The target is the double-stranded DNA-binding protein of Bacillus phage Nf.

Target sequence: MRKMMQREVTYTTAQLARMKMVDGEVTAEVLEPVTLIGNLSVEQAQREINKRSEFKENPAQVVGVEANTQLYELPLDVFLEHATVKERPATKEEVAEVQA

Starting minibinder sequence: GKLFFDKLMERDENGRPVELTFFIRDENGNLLKRISFIFRPEDSEEFYEFLDIIFGFDEDDEDFDFEEFFSDEGFLQ

Folding the sequences together gives this model.
Amino acid sequence: MRKMMQREVTYTTAQLARMKMVDGEVTAEVLEPVTLIGNLSVEQAQREINKRSEFKENPAQVVGVEANTQLYELPLDVFLEHATVKERPATKEEVAEVQA
Amino acid sequence: GKLFFDKLMERDENGRPVELTFFIRDENGNLLKRISFIFRPEDSEEFYEFLDIIFGFDEDDEDFDFEEFFSDEGFLQ
């Protein structure tokens, strides 16, 4: 298929733990990873995790991130089969405002 | 001139896309054209999921060239 609607979306998988420092050594309970949208640093991922309700009372620490980019494709003809298209050119007033 | 595209996804009470509108503007922000795509409620959930992936993110995605896309289909004629 030649005509494809395409978008690359970067996801960040945040590795989560509840960490304790014991005599200079890290002891960690490993939690299920969480997938976030965007290419996030550890700090950015931590901010997003802190917003989620399931982590507000029992905070989890982001200990690592891994970014992956996924390409999503939808054939344009499939998209157009599912949509009614309505076009409206700008009015003459709107076009006149373009003349700078 | 360079064109700028804004999009607005309108959704029903369940969050399902109903209408996607593109606002095509010039460098000064003046509206040149509106293009609306009105979706059918009976379409598959997979289609709506792809719609949200393709158009649903707020971030500015420089990899998706709206001008090329609309030009190829004749919307910019």

All structures and binding effects described here are computed predictions, not measurements.

## Mutant 1

Q: Would E19R+S36T+F39V count as an affinity-maturing change?

A: No, predicted affinity falls, so the starting design remains the baseline. These substitutions reverse a charge on the binder's second strand, and add a methyl group and remove an aromatic ring on its third. Neither design can be placed reliably on the target, so contacts cannot explain the loss.

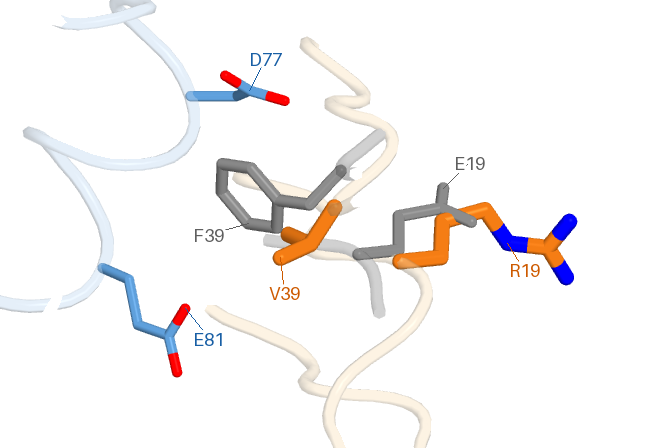
F39V and E19R with target Asp77 and Glu81, the old binder overlaid on the new pose; old side chains are gray, new ones orange and target residues blue. Each close-up shows one of several predicted models, with close polar atoms joined by dashes; the description keeps to bonds found in a majority of the models.

## Mutant 2

Q: Would F57G+E73L+F75L bind less well than the baseline?

A: No, it is predicted to bind about as well, and the baseline stays. The binder loses two loop aromatics and trades an acid on its second helix for leucine, but how it meets the target remains uncertain.

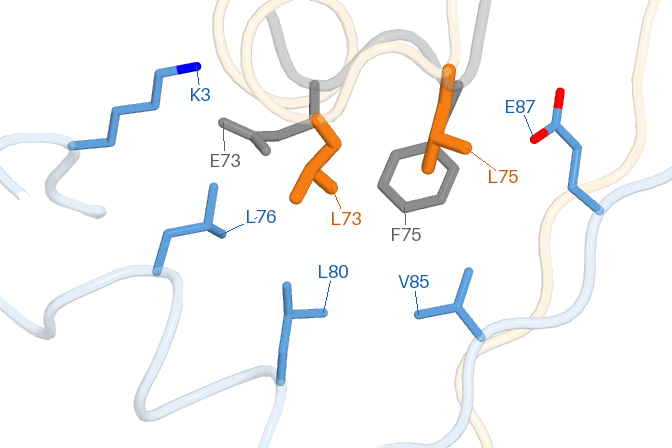
E73L and F75L with target Lys3, Leu76, Leu80, Val85 and Glu87.

## Mutant 3

Q: Should I prioritize S36D+E59W+D63Y when choosing which binders to make?

A: There is no particular reason to, as predicted binding hardly changes. Adding an acid to the binder's third strand and replacing two loop acids with aromatics still gives no well-defined complex.

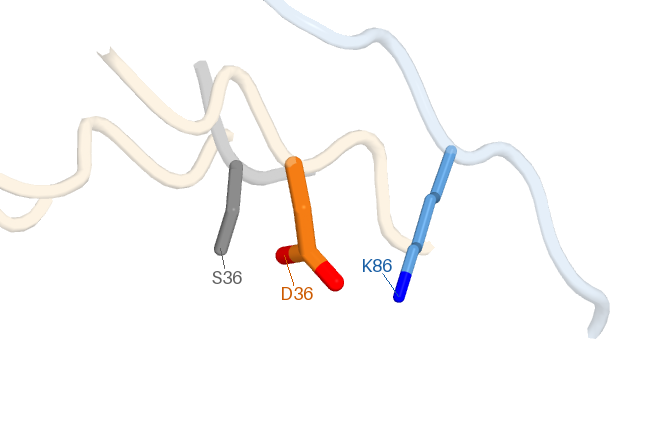
S36D with target Lys86.

## Mutant 4

Q: Does I38H+R40L+F47Q mature affinity?

A: No, it erodes computed affinity. Hydrophobic residues on the binder's third strand and first helix turn polar, and a loop loses a positive charge. Less nonpolar surface may be the problem, but there are no trustworthy contacts to confirm it.

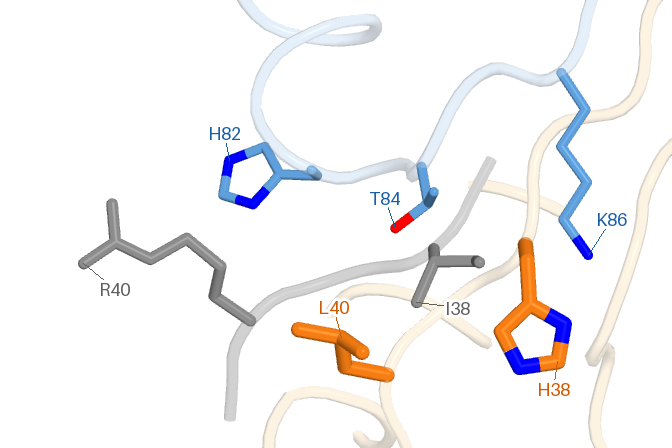
I38H and R40L with target His82, Thr84 and Lys86.

## Mutant 5

Q: Would K33H+D43N+L51K bind more weakly than the baseline?

A: Yes, weaker binding is predicted. The binder loses charges from its third strand and a loop, and gains one in place of a first-helix leucine. With its position on the target unresolved, the cause is unclear.

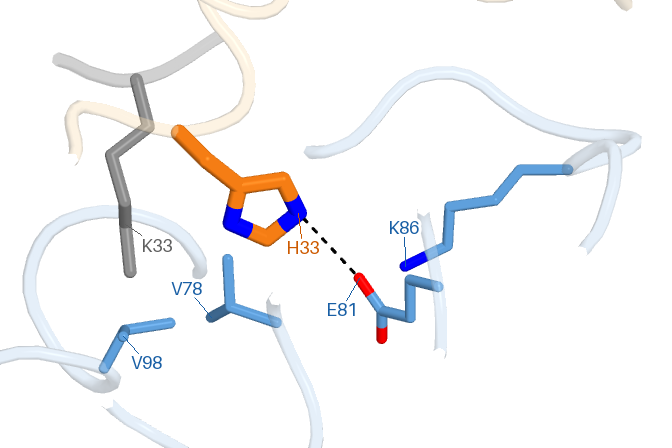
K33H with target Val78, Glu81, Lys86 and Val98, the old binder overlaid on the new pose.

## Mutant 6

Q: Does I53A+D58P deserve priority among binders to make?

A: Yes, predicted binding rises, and this becomes the baseline. The binder now takes a defined position, with Ala53 of its first helix against target Tyr72. A methyl group may fit beside that ring where branched isoleucine is too bulky. Binder Pro58 makes no lasting contact, but could stiffen its loop, so the credit cannot be divided here.

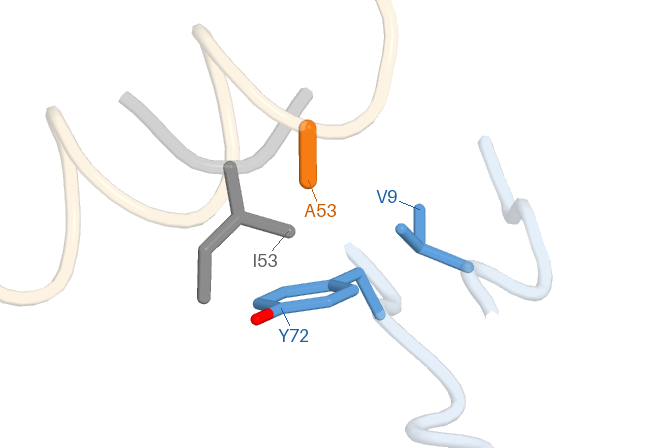
I53A with target Val9 and Tyr72.

## Mutant 7

Q: Would R34I+D43L+F75L be considered affinity-maturing?

A: Yes, predicted affinity improves slightly, and all three substitutions carry forward. On the binder's third strand, Arg34 forms a salt bridge with target Glu94 but sits near the positive target Arg88. Isoleucine gives up both the attraction and the repulsion, keeping the packing and backbone hydrogen bond with Arg88.

In the binder's loops, Leu43 rests against target His82 without aspartate's hydrogen bond, and Leu75 only grazes target Val85 and Glu87, where phenylalanine packs. Elsewhere, binder Phe47 and Phe50 gain contact with target Phe79 and Leu74, respectively. These mixed trades may explain the small gain.

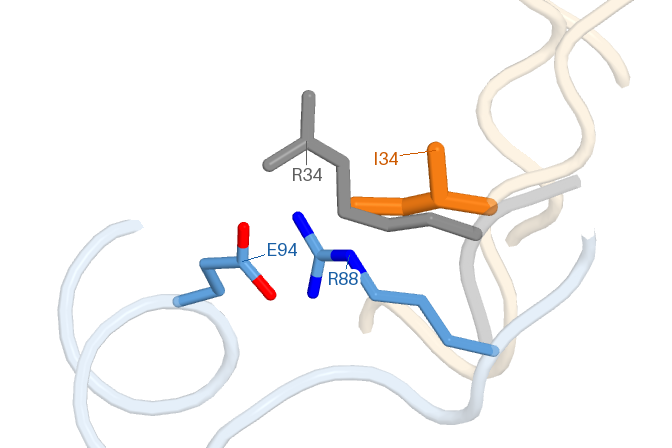
R34I with target Arg88 and Glu94.

## Mutant 8

Q: Would I34R+A53I bind the target less well than the baseline?

A: Yes, it is expected to bind less well. In the baseline, binder Ile34 lies against target Arg88 and binder Ala53 against target Tyr72; with both reverted, the complex becomes uncertain again. Mutant 6 docks with binder Arg34 in place, so the bulk of Ile53 is the likelier cause.

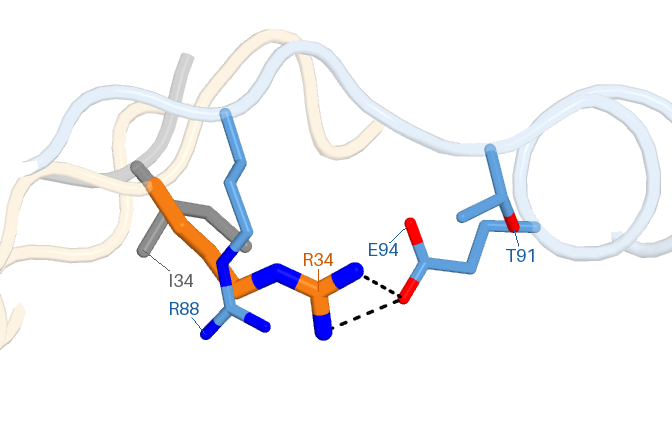
I34R with target Arg88, Thr91 and Glu94.

## Mutant 9

Q: Should I put N30H+I34W+F37I ahead of the baseline for testing?

A: Not especially: modelled binding is about the same, and the baseline stands. On the binder's third strand, Trp34 keeps isoleucine's contacts with target Arg88. Binder Phe37 spans target Phe79, Leu80, Ala83 and Val85, whereas the smaller isoleucine reaches only Phe79. In a binder loop, His30 exchanges a hydrogen bond to target Gln99 for packing against Val98 and Gln99. Gains and losses may cancel.

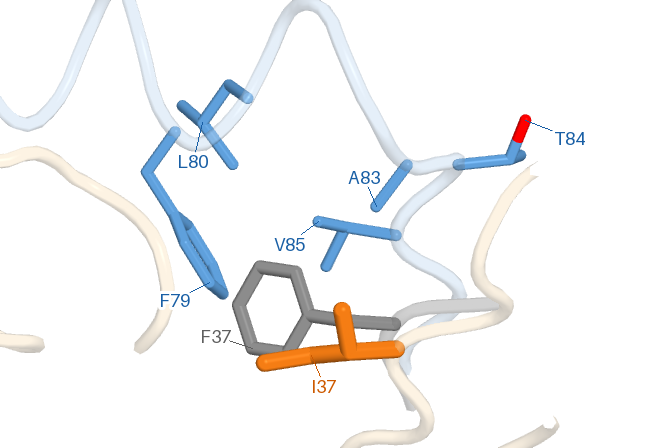
F37I with target Phe79, Leu80, Ala83 and Val85.

## Mutant 10

Q: Is E19K+D61E+E73L an affinity-maturing change?

A: Yes, computed affinity rises, making this the new baseline. On the binder's second helix, Glu73 touches target Leu76, while Leu73 also reaches target Leu80. Leucine plausibly suits that greasy patch better than a carboxylate.

Binder position 19 stays off the interface, and loop position 61 loses a faint contact with target Arg7, which gains a salt bridge to binder Asp63. Leu73 is an appealing explanation, but it is never tested alone, and mutant 2 includes it with no predicted gain.

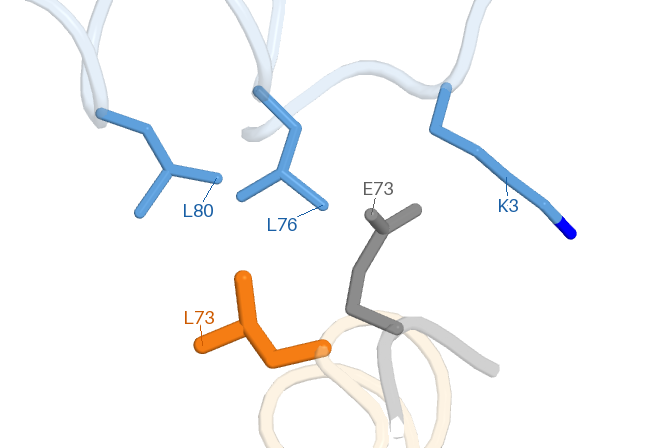
E73L with target Lys3, Leu76 and Leu80.

## Mutant 11

Q: Would K33A+F39Y be a weaker binder than the baseline?

A: Yes, it is predicted to be far weaker, and it no longer docks convincingly. Both sites lie on the binder's third strand. Alanine cannot make the salt bridge from binder Lys33 to target Glu87. Tyrosine adds a hydroxyl where binder Phe39 nestles against target Phe79 and Ala83, a nonpolar spot that may offer it no partner. Either could be responsible.

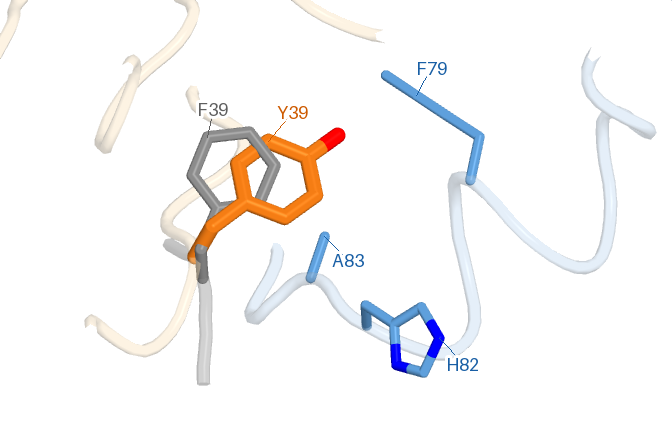
F39Y with target Phe79, His82 and Ala83.

## Mutant 12

Q: Should I prioritize making I35Y+R40T+L73S?

A: No, deprioritize it, as predicted binding falls. Binder Tyr35 packs against target Glu87, which isoleucine only brushes from the third strand. In the following loop, Thr40 hydrogen-bonds to the backbone of target His82, but loses arginine's packing there and its bond to the target Glu81 backbone. Small, polar Ser73 keeps target Leu76 and lets go of Leu80. Salt bridges to target Lys3 and Arg7 also vanish, so the losses probably outweigh the new contacts.

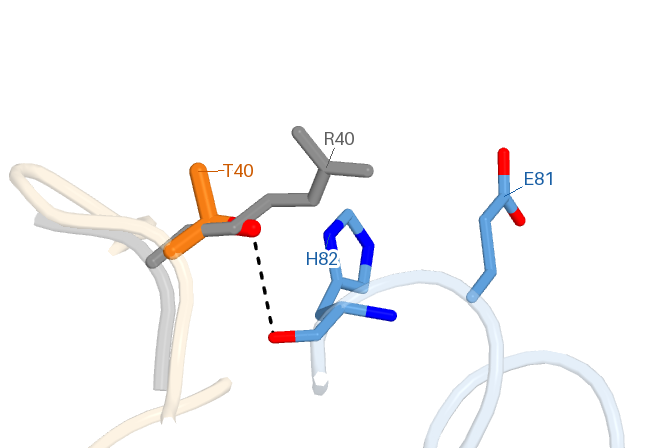
R40T with target Glu81 and His82.

## Mutant 13

Q: Would F39L+F57V mature affinity?

A: No, predicted affinity stays about flat, and neither substitution is kept. Binder Leu39 only skims target His82 and Ala83, losing phenylalanine's contact with target Phe79. In a binder loop, Phe57 covers target Arg7, Val9 and Ile37, while valine retains only Ile37. New contacts, including binder Pro58 against target Ile37, may compensate. Smaller nonpolar residues seem tolerable at both sites.

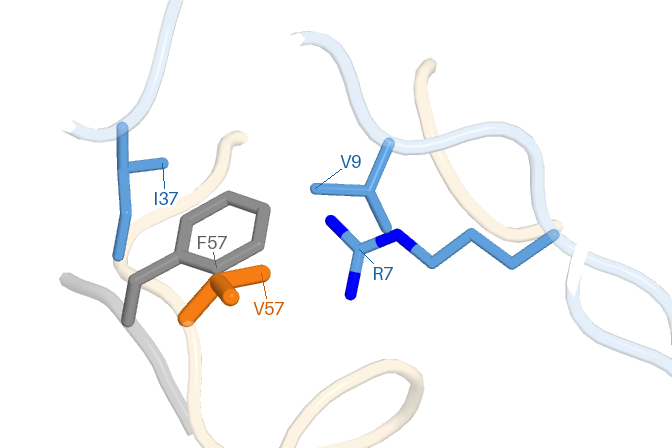
F57V with target Arg7, Val9 and Ile37.

## Mutant 14

Q: Would I34R+R40P+D63F bind less tightly than the baseline?

A: Yes, though the predicted loss is slight. Binder Arg34 again pairs with target Glu94 while bringing its charge near target Arg88. Binder Pro40 has neither a backbone NH nor arginine's long side chain, and loses the hydrogen bonds to target Glu81 and His82. Binder Phe63 replaces a salt bridge to target Arg7 with packing, which may soften the cost.

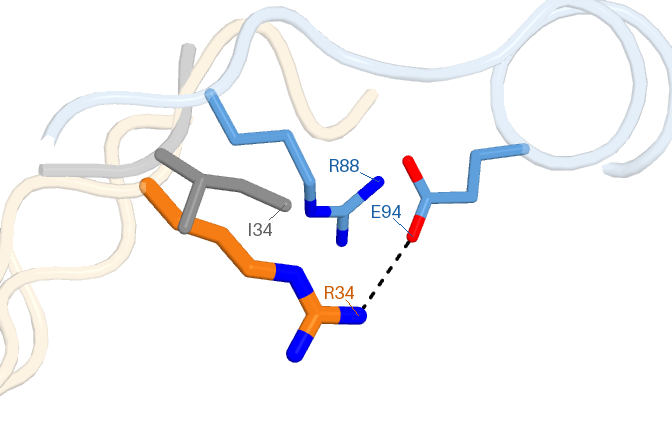
I34R with target Arg88 and Glu94.

## Mutant 15

Q: Is F23Y+I35V+E62N one to prioritize?

A: Yes, modelled binding improves, and it becomes the baseline. Binder Glu62 has no consistent target contact, but Asn62 hydrogen-bonds to and packs against target Arg7, while nearby binder Phe64 picks up target Gln6. On the binder's strands, Tyr23 stays off the interface, and Val35 touches target Val85, Lys86 and Glu87 as lightly as isoleucine does. The contacts point toward the loop substitution, although it is not isolated.

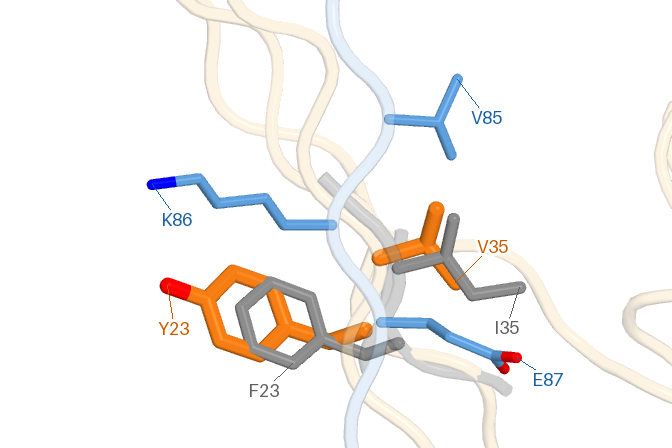
I35V and F23Y with target Val85, Lys86 and Glu87.

## Mutant 16

Q: Does A53V+F57G+N62S qualify as affinity maturation?

A: No, it lowers predicted affinity. Binder Val53 retains alanine's contacts with target Arg7 and Tyr72, but binder Glu49 loses its hold on Tyr72, perhaps through crowding. Gly57 has no side chain to cover target Arg7, Val9 and Ile37, and the shorter Ser62 loses asparagine's hydrogen bond to Arg7. Any of these could loosen this end of the interface.

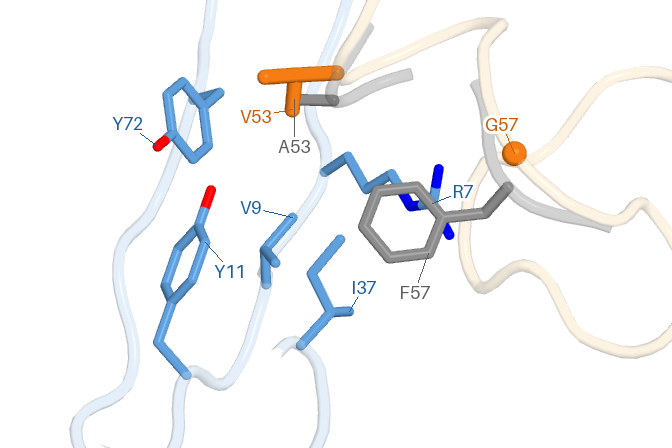
A53V and F57G with target Arg7, Val9, Ile37 and Tyr72.

## Mutant 17

Q: Would L32V+I34R+V35L bind less well than the baseline?

A: Yes, the prediction is for much poorer binding. All three sites are on the binder's third strand. Val32 loses leucine's backbone hydrogen bond with target Ala90, Arg34 again sits near target Arg88 while pairing with Glu94, and Leu35 packs more fully against target Glu87. Farther away, binder Phe57 loses its packing on the target. Arg34 accompanies only a slight predicted loss in mutant 14, so disturbed strand pairing and a shifted binder seem likelier causes than charge alone.

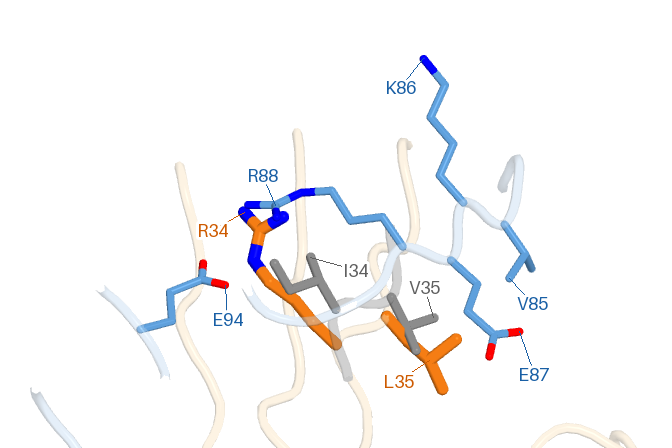
I34R and V35L with target Val85, Lys86, Glu87, Arg88 and Glu94.

## What this target wants

The best design is mutant 15, which combines the substitutions of mutants 6, 7, 10 and 15. It is predicted to bind far better than the start, with moderate confidence in its interface.

Final sequence: GKLFFDKLMERDENGRPVKLTFYIRDENGNLLKIVSFIFRPELSEEFYEFLDAIFGFPEDENDFDFEEFFSDLGLLQ

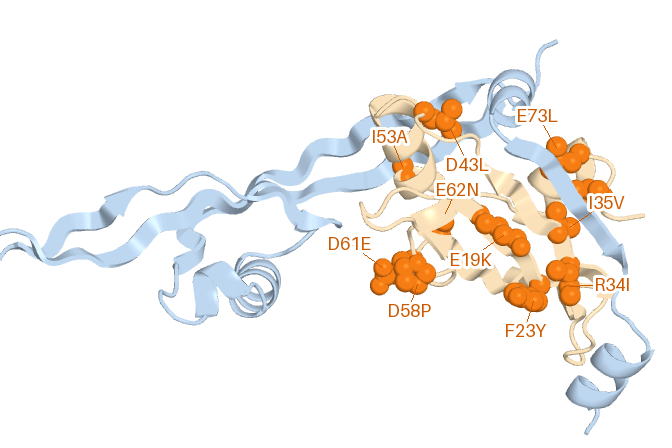
The final complex, with the target pale blue, the binder pale orange and side chains that differ from the start as orange spheres.

The predictions favor a binder strand that pairs with the target's backbone: binder Leu32, Ile34, Ser36 and Ile38 bond to target Ala90, Arg88, Lys86 and Thr84, respectively. They lean toward an uncharged, hydrophobic residue at binder position 34, lysine at 33 opposite target Glu87, and arginine at 40 to engage target Glu81 and His82.

Beside that strand, they favor nonpolar packing. Binder Phe37, Phe39, Phe47, Leu51, Phe55 and Phe69 gather around target Phe79, and binder Leu73 meets target Leu76 and Leu80. Binder position 53 appears best kept small against target Tyr72. Around target Arg7, the preferred binder loop has a hydrophobic residue at 57 and polar partners in Asn62 and Asp63.

The predictions disfavor designs with a bulky residue at binder position 53, tyrosine at 39, arginine at 34, or lost contacts at 32, 33, 40 or 57. Every mutant changes several residues, so each of these preferences remains an inference.